The target is a histidine kinase from Hyphomicrobiales, or possibly one domain of it: MPGLLRPEDLKMISLDAETEEYNRERDLKKKKAQQDKELREAFMSRKVAEKALAIDRVNNAIRIAAQNGQHHLQVITFPSSYCSDGGRRINIADPEWPTTLTGFAKDAYEFYDTELRPLGYKLRAEIISFPGGMPGEVAMSLAW

The starting design is a 63-residue minibinder with three helices: DEEIERLVRLQFEEYLRTMKESGLSAQQSINSLKFFYGMFSGDVTDELIEEMKKEFEEKEKKQ

This is the structural model for those sequences.
């Protein structure tokens, strides 16, 4: 027959609840870490599309930005950890910063250097966040 | 492939979140993503980008 809960039973109930909360938090961290890993892998494996298609899509985006009165357009963002030097050259505005690019950022830079730079466009990179005082996200932007 | 599409959708949502935190409007963010994904090697079609835009806009309405 069920009886009244004892104080020691209540302590165990509270411990179980604390354990469940800890496990939920741990599981959320694992899920985020797996998502971050998948995002990095996708970023590293993506390649620039066929030139004609890429030009058409890029032109449409540039046209829209110009129609909105913009003189620049953010191209991509990515964690500074994706750079071979952790974002160091970008952070200090070193002219050699493009050599630190990897994955899709490197391929996007090469597209810019081949197709857009000769037309007079500029490409810039900057660290846009500093979580814990350390470089966070990089933003690459096209300017004209 | 469905696995590639899932990863592209995950990336799209993460990118939109970071652009919003940087102060870009939703329209600016979508246009920047069209530039970005416009350079992919064919895994991301214009149709997929529009589908993801609609999904994002539906999420904004729920909030």
């Amino acid at each position: 027959m069920p009886g009244l809960l004892r104080p020691e039973d209540l302590k165990m109930i509270s411990l179980d609840a604390e354990t469940e909360e800890y496990n939920r938090e741990r599981d959320l961290k694992k899920k985020k870490a797996q998502q971050d890993k998948e995002l990095r892998e996708a970023f590293m494996s993506r390649k620039v599309a066929e030139k004609a298609l890429a030009i058409d899509r890029v032109n449409n985006a540039i046209r829209i930005a110009a129609q909105n009165g913009q003189h620049h357009l953010q191209v991509i963002t990515f964690p500074s950890s994706y750079c071979s030097d952790g974002g160091r050259r970008i952070n200090i505005a070193d002219p050699e910063w493009p050599t630190t690019l990897t994955g899709f950022a490197k391929d996007a830079y090469e597209f810019y250097d081949t197709e857009l730079r000769p037309l007079g466009y500029k490409l810039r990179a900057e660290i846009i966040s500093f979580p814990g005082g350390m470089p966070g996200e990089v933003a690459m932007s096209l300017a004209w | 492939d469905e696995e590639i599409e899932r990863l592209v959708r995950l990336q799209f949502e993460e990118y939109l979140r970071t652009m919003k935190e940087s102060g870009l409007s939703a329209q600016q963010s979508i246009n920047s993503l069209k530039f970005f994904y416009g350079m992919f090697s064919g895994d991301v079609t214009d149709e997929l980008i529009e589908e993801m835009k609609k999904e994002f806009e539906e999420k904004e309405k729920k909030q």

The site combines a nonpolar patch, including target V58, I62, L73, V75 and F104, with a strand edge at target Q74 to T77 and the charged target residues E38, R46 and R57. The binder's first helix runs from target E38 and L39 to the strand, its second covers the patch, and the following loop meets the arginines. Nothing here is measured in a laboratory: both the structures and the effects of the replacements are computed. Residues belong to the binder unless introduced as the target's.

The first step replaces R with E at position 6 and L with I at position 10, both in the first helix. R6 forms a salt bridge with target E38, and L10 rests against target Q35 and L39. In this variant, predicted recognition of the target is far poorer than in the starting design, which is kept. No reliable binding arrangement emerges. Repulsion between E6 and target E38 may contribute, but the replacements cannot be separated.

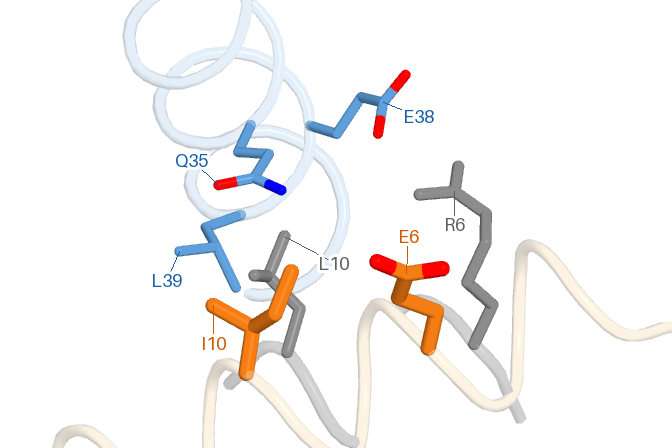
R to E at position 6 and L to I at position 10 near target Q35, E38 and L39, with old side chains gray, new ones orange and target residues blue. Throughout, dashed lines are the polar contacts of just the one model drawn; some don't hold up in repeat predictions, and the text doesn't count them.

The next step combines M to F at position 19, S to N at 32, F to I at 35 and G to A at 42. M19 and S32 contact target Q74, F35 sits in the nonpolar patch, and G42 has no steady partner. The prediction is a worse binder, with an uncertain placement. Isoleucine may fill the patch less well than phenylalanine, although any of the four could be responsible.

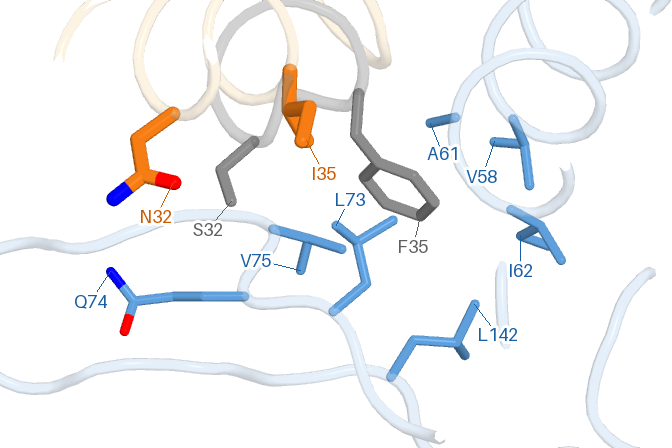
F to I at position 35 and S to N at position 32, with target V58, I62, L73, Q74 and V75.

Again from the start, L goes to K at position 7, G to K at 38, F to Q at 40 and S to E at 41. L7 touches target E38, F40 lies against target R46 and F104, and G38 and S41 hydrogen-bond to target R57 and K47, respectively. The set weakens predicted binding and is dropped. Its contacts cannot be assigned reliably, but lost nonpolar packing is a plausible cost.

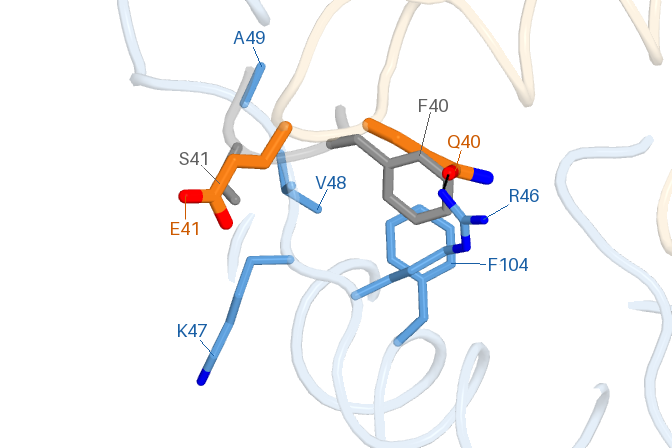
F to Q at position 40 and S to E at position 41, with target R46, K47 and F104.

Another step makes Y to E at position 15, S to Q at 22, Q to E at 28 and S to P at 41. Y15 hydrogen-bonds to the backbone of target V75 and I76, and S41 to that of target K47, while S22 and Q28 only graze the surface. In this binder, the combination boosts predicted binding, and it becomes the best design so far. E15 now hydrogen-bonds to target T77, and Q22 bonds to target Q74 while resting on target I128. These strand contacts may outweigh the bonds lost with proline, though no single replacement can take the credit.

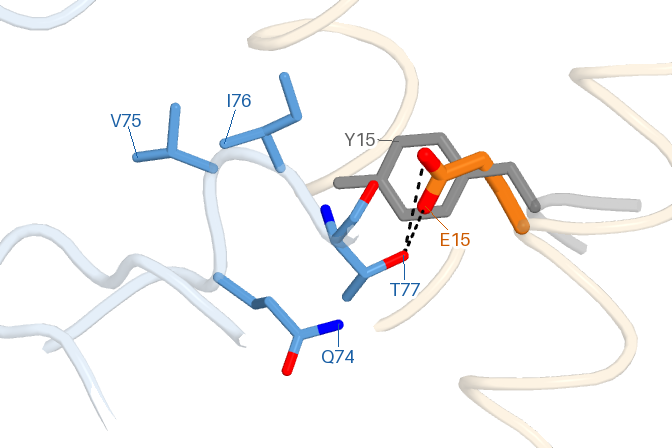
Y to E at position 15, beside target Q74 to T77.

On this new background come R to E at position 6, Q to F at 11, Q to N at 22 and D to M at 43. R6 and D43 form salt bridges with target E38 and R57, respectively, Q11 brushes target L39, and Q22 bonds to target Q74. Modelled recognition is poorer than in the best design so far. N22 keeps the hydrogen bond, and F11 and M43 add nonpolar contacts, but both salt bridges disappear, which may explain the decline.

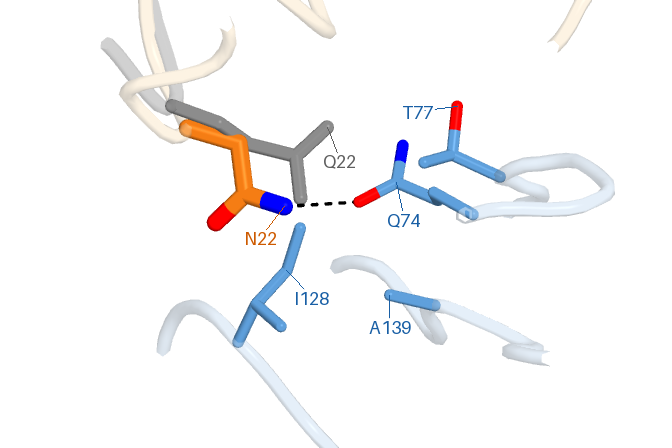
Q to N at position 22, with target Q74, T77, I128 and A139.

The following step pairs E to D at position 15 with D to P at 46. E15 bonds to target T77, whereas D46 scarcely reaches target N60. The result is a worse predicted binder. D15 loses the hydrogen bond, probably because it is one methylene shorter, and proline may also disturb the third helix.

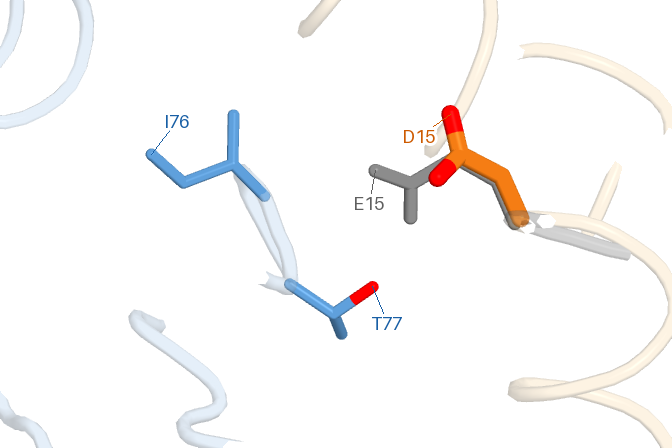
E to D at position 15, with target I76 and T77.

Next come Q to E at position 11 and K to M at 34. Q11 lightly touches target L39, as K34 does target A61 and I64. The pair strengthens predicted binding and is carried forward. E11 settles against target L39 and forms a salt bridge with target R46, while M34 remains peripheral. The new charge pair is the likelier cause, although neither replacement is tested alone.

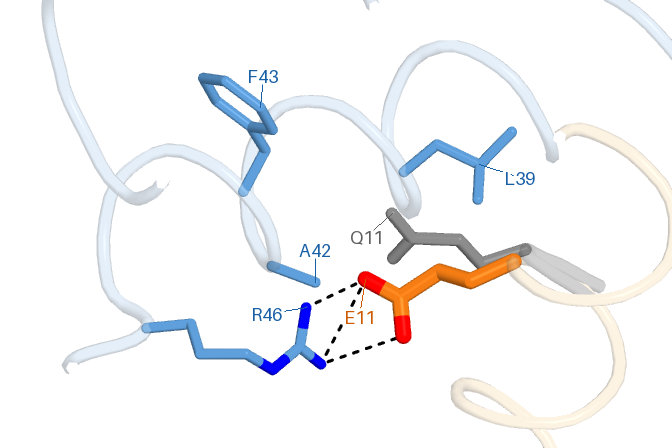
Q to E at position 11, with target L39, A42, F43 and R46.

A further step makes R to K at position 6, E to P at 28, N to D at 31 and F to W at 40. R6 pairs with target E38, E28 grazes target Q70, N31 contacts target A65 and Q70, and F40 lies on target R46 and F104. In this binder, the set greatly reduces computed binding and leaves no dependable placement. Proline within the second helix and an oversized ring in the loop are both possible causes.

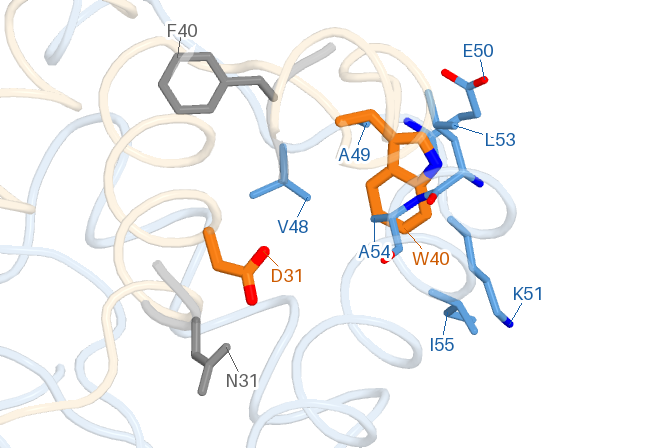
F to W at position 40 and N to D at position 31, overlaid on the earlier design's pose, with target V48, A49, L53 and A54.

The second helix then receives E to D at position 28 and N to Q at 31. E28 skims target Q70, while N31 hydrogen-bonds to it and touches target A65. Predicted recognition is far poorer than in the best design so far. Q31 trades those contacts for target I64, and Q27 loses target N68. Since D28 stays marginal, the longer amide seems the likelier problem.

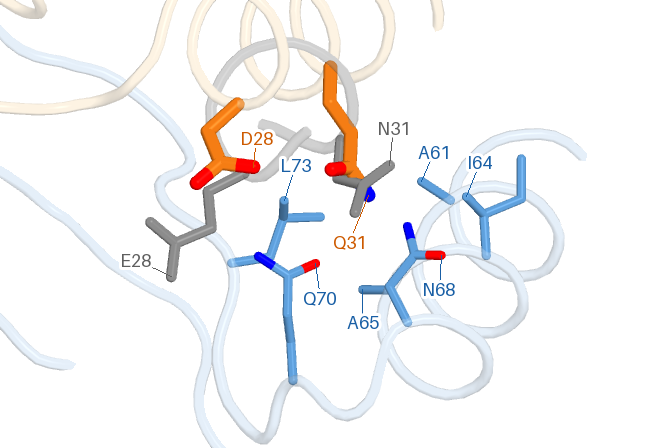
N to Q at position 31 and E to D at position 28, with target I64, A65, N68 and Q70.

A single replacement follows, Y to M at position 37, where the tyrosine hardly meets target R57. The prediction is a better binder, which becomes the best design so far. M37 is just as peripheral, so its own contacts do not explain the gain. The effect may be indirect, as L7 now reaches target A42 and I49 reaches target R57.

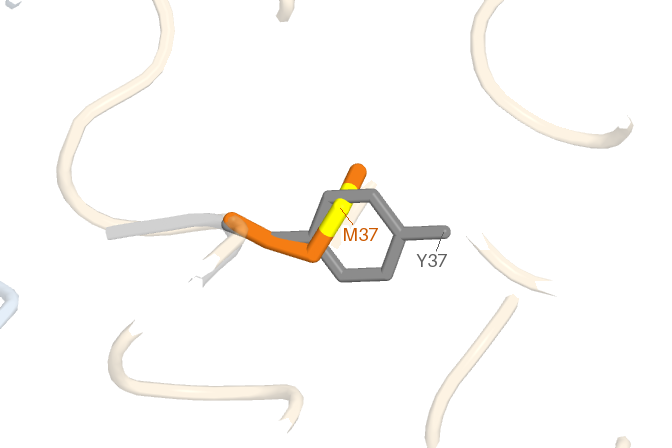
Y to M at position 37, with no target residue close enough to be drawn.

In the loop, V goes to L at position 44, whose backbone hydrogen-bonds to target R57. This replacement sharply weakens predicted binding, and no trustworthy arrangement remains to explain why. The beta-branched valine may help hold the loop in shape.

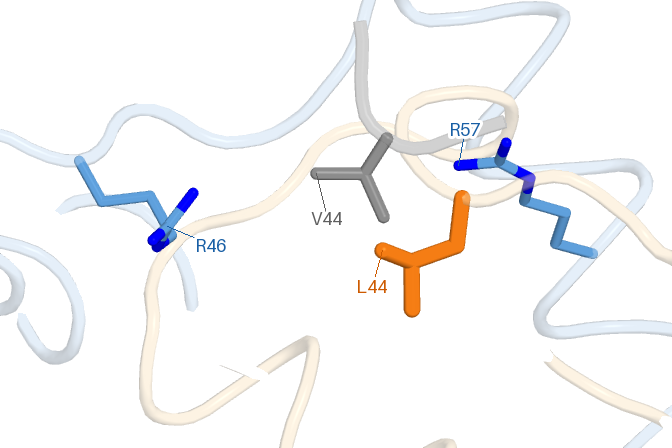
V to L at position 44, overlaid on the earlier design's pose, with target R46 and R57.

The same loop next takes F to N at position 40 and T to M at 45. F40 covers target R46 and F104 and bonds through its backbone to target R57, which T45 only brushes. In this binder, the pair greatly reduces expected binding. The new contacts are uncertain, but a small amide is probably a poor substitute for the ring's packing surface.

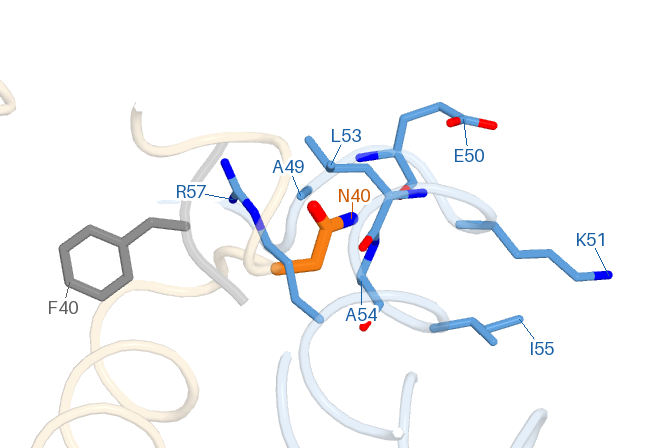
F to N at position 40, overlaid on the earlier design's pose, with target A49, L53, A54 and R57.

Another step combines L to Q at position 10, E to K at 15, Q to F at 27 and F to Y at 40. L10 touches target Q35 and L39, E15 target I76 and T77, Q27 target N68, and F40 target R46 and F104. Computed recognition is far poorer than in the best design so far. Q10 and F27 retain their partners, but K15 loses the bond to the side chain of target T77, and Y40 bonds to target R46 while leaving target F104. Either loss could matter.

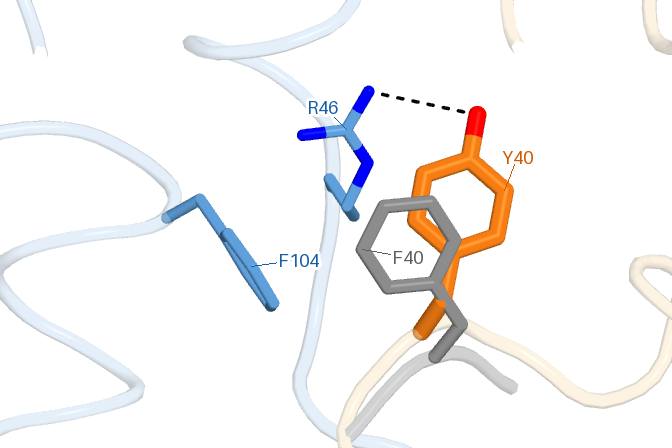
F to Y at position 40, with target R46 and F104.

Next, E goes to Y at position 11, where glutamate touches target L39 and pairs with target R46. The prediction is a much worse binder. Tyrosine packs against target L39, A42 and F43 and even bonds to the backbone of the last, while D43 takes up a salt bridge with target R46. The extra contact apparently cannot replace a negative charge at position 11.

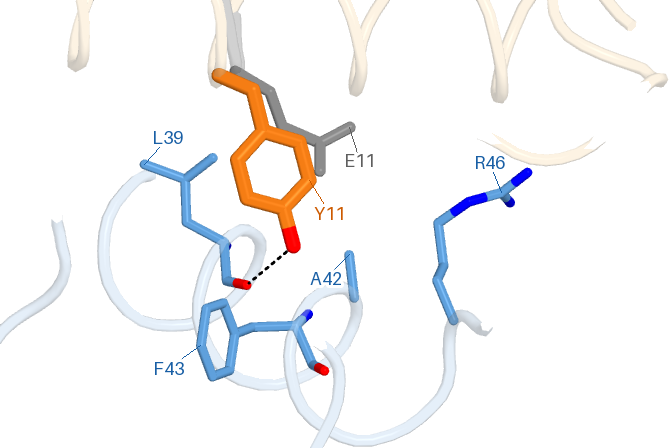
E to Y at position 11, with target L39, A42, F43 and R46.

The second helix now takes M to E at position 39. Methionine nestles among target V48, V75, F104 and A108, and its backbone bonds to that of target A49. The replacement severely weakens predicted binding. E39 loses this packing and instead makes a backbone bond to target K47, probably because burying a charge among nonpolar groups is costly.

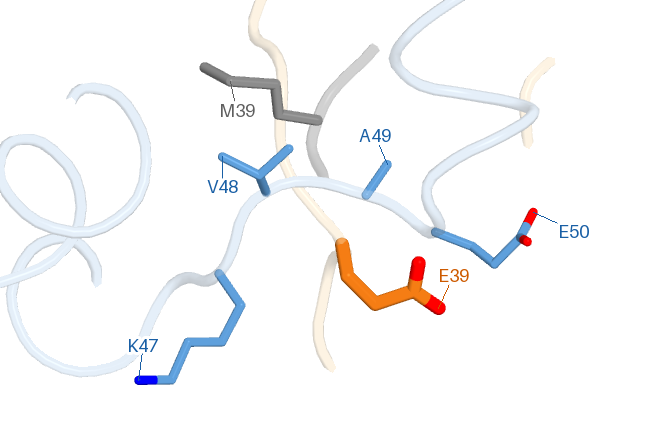
M to E at position 39, with the old binder overlaid on the new pose beside target K47 to E50.

M to Q at position 39 puts a neutral amide in place of the same packed methionine. In this binder, it reduces modelled binding, though less than glutamate does. Q39 keeps the backbone bond and touches target V48 and F104, but loses target V75 and A108. Similar length seems insufficient when the tip is polar.

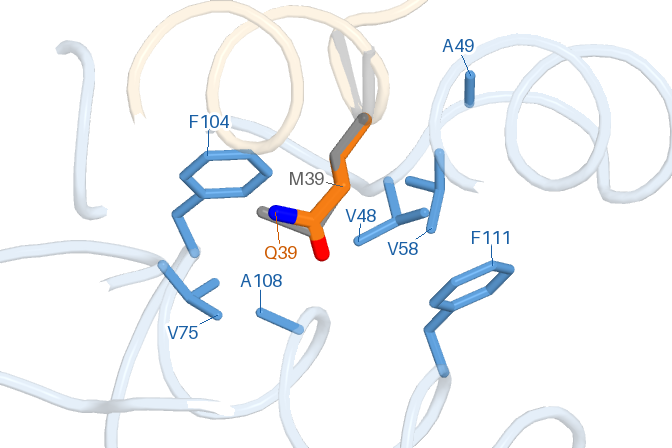
M to Q at position 39, with target V48, A49, V75, F104 and A108.

Then come L to A at position 10, Q to M at 22, E to T at 28 and M to F at 39. L10 rests on target Q35 and L39, Q22 bonds to target Q74, E28 grazes target Q70, and M39 fills its nonpolar pocket. Predicted recognition is far poorer than in the best design so far. A10 barely reaches its partners, M22 loses the hydrogen bond, and F39 keeps target F104 but shifts toward target V58 and F111. The pocket may be selective for shape, but the accompanying replacements leave that open.

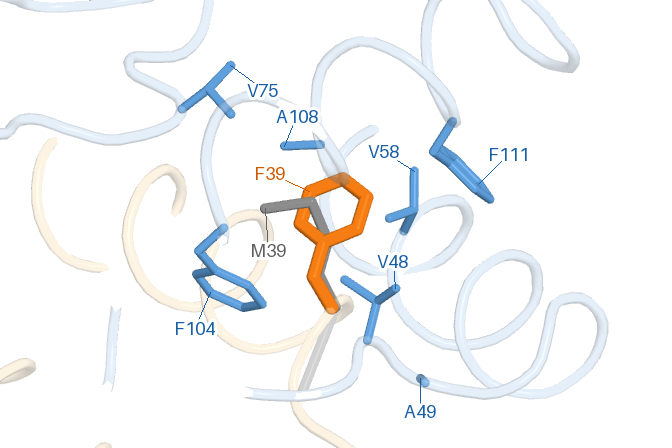
M to F at position 39, with target V48, V58, V75, F104 and F111.

The next step pairs T to L at position 18 with F to L at 35. T18 hydrogen-bonds to target T77, and F35 spans the nonpolar patch. The computed result is a worse binder. L18 still touches target T77 but lacks the hydroxyl for bonding, and L35 no longer reaches target I62 or L142. Both losses plausibly contribute.

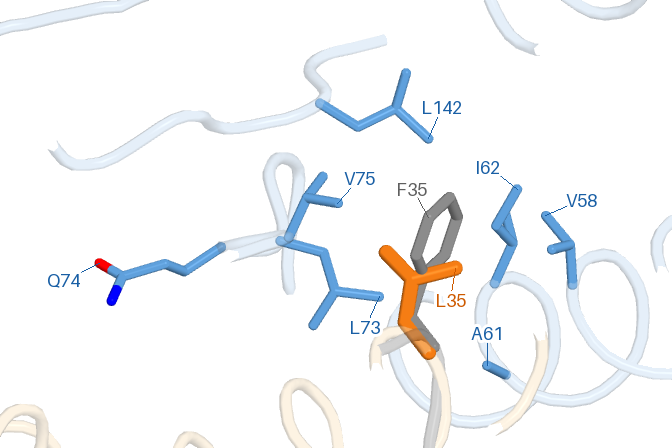
F to L at position 35, with target V58, I62, L73, V75 and L142.

In the first helix, L goes to I at position 7 and E to F at 11. L7 lies against target E38 and A42, and E11 pairs with target R46. Together they greatly weaken predicted binding. I7 barely retains its contacts, while F11 packs against target L39, A42 and F43 without the salt bridge. The resemblance to tyrosine suggests that the missing charge matters again, although isoleucine may add to the loss.

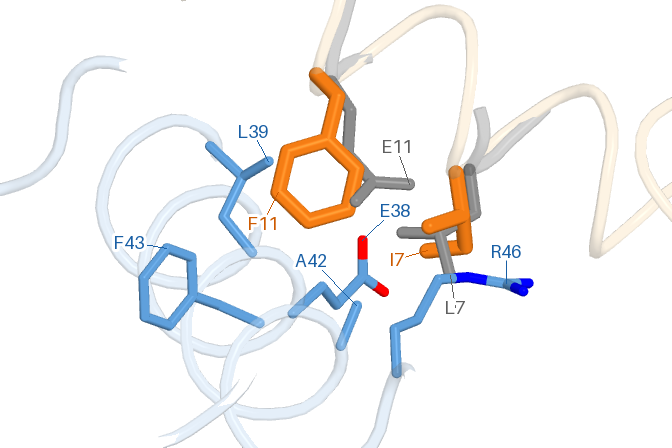
E to F at position 11 and L to I at position 7, with target E38, L39, A42, F43 and R46.

The best design overall carries Q to E at position 11, Y to E at 15, S to Q at 22, Q to E at 28, K to M at 34, Y to M at 37 and S to P at 41. It is predicted to bind far better than the start, with a confidently modelled interface.

Its sequence is: DEEIERLVRLEFEEELRTMKEQGLSAQESINSLMFFMGMFPGDVTDELIEEMKKEFEEKEKKQ

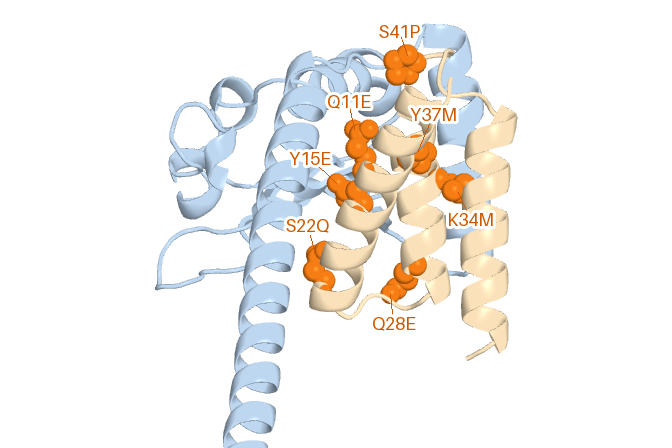
The whole final complex, with the target pale blue, the binder pale orange and side chains that differ from the start as orange spheres.

Against this target, the predictions favor a nonpolar core of F35, F36, M39 and F40 over the patch around target V75 and F104. The evidence is clearest at position 39, where either a charged or a polar replacement alone lowers predicted binding. Around the core, they favor polar groups of suitable reach: glutamate at 11 for target R46, glutamate at 15 and threonine at 18 for target T77, glutamine at 22 for target Q74, and asparagine at 31 for target Q70. R6, L7 and L10 complete the contact with the helix bearing target E38. Many of these preferences rest on combined replacements and remain tentative, whereas methionine over tyrosine at 37 and valine over leucine at 44 are each tested alone. The predictions argue against aromatic rings at 11, an acid at 6, smaller side chains at 35 and any of the tested substitutes for phenylalanine at 40.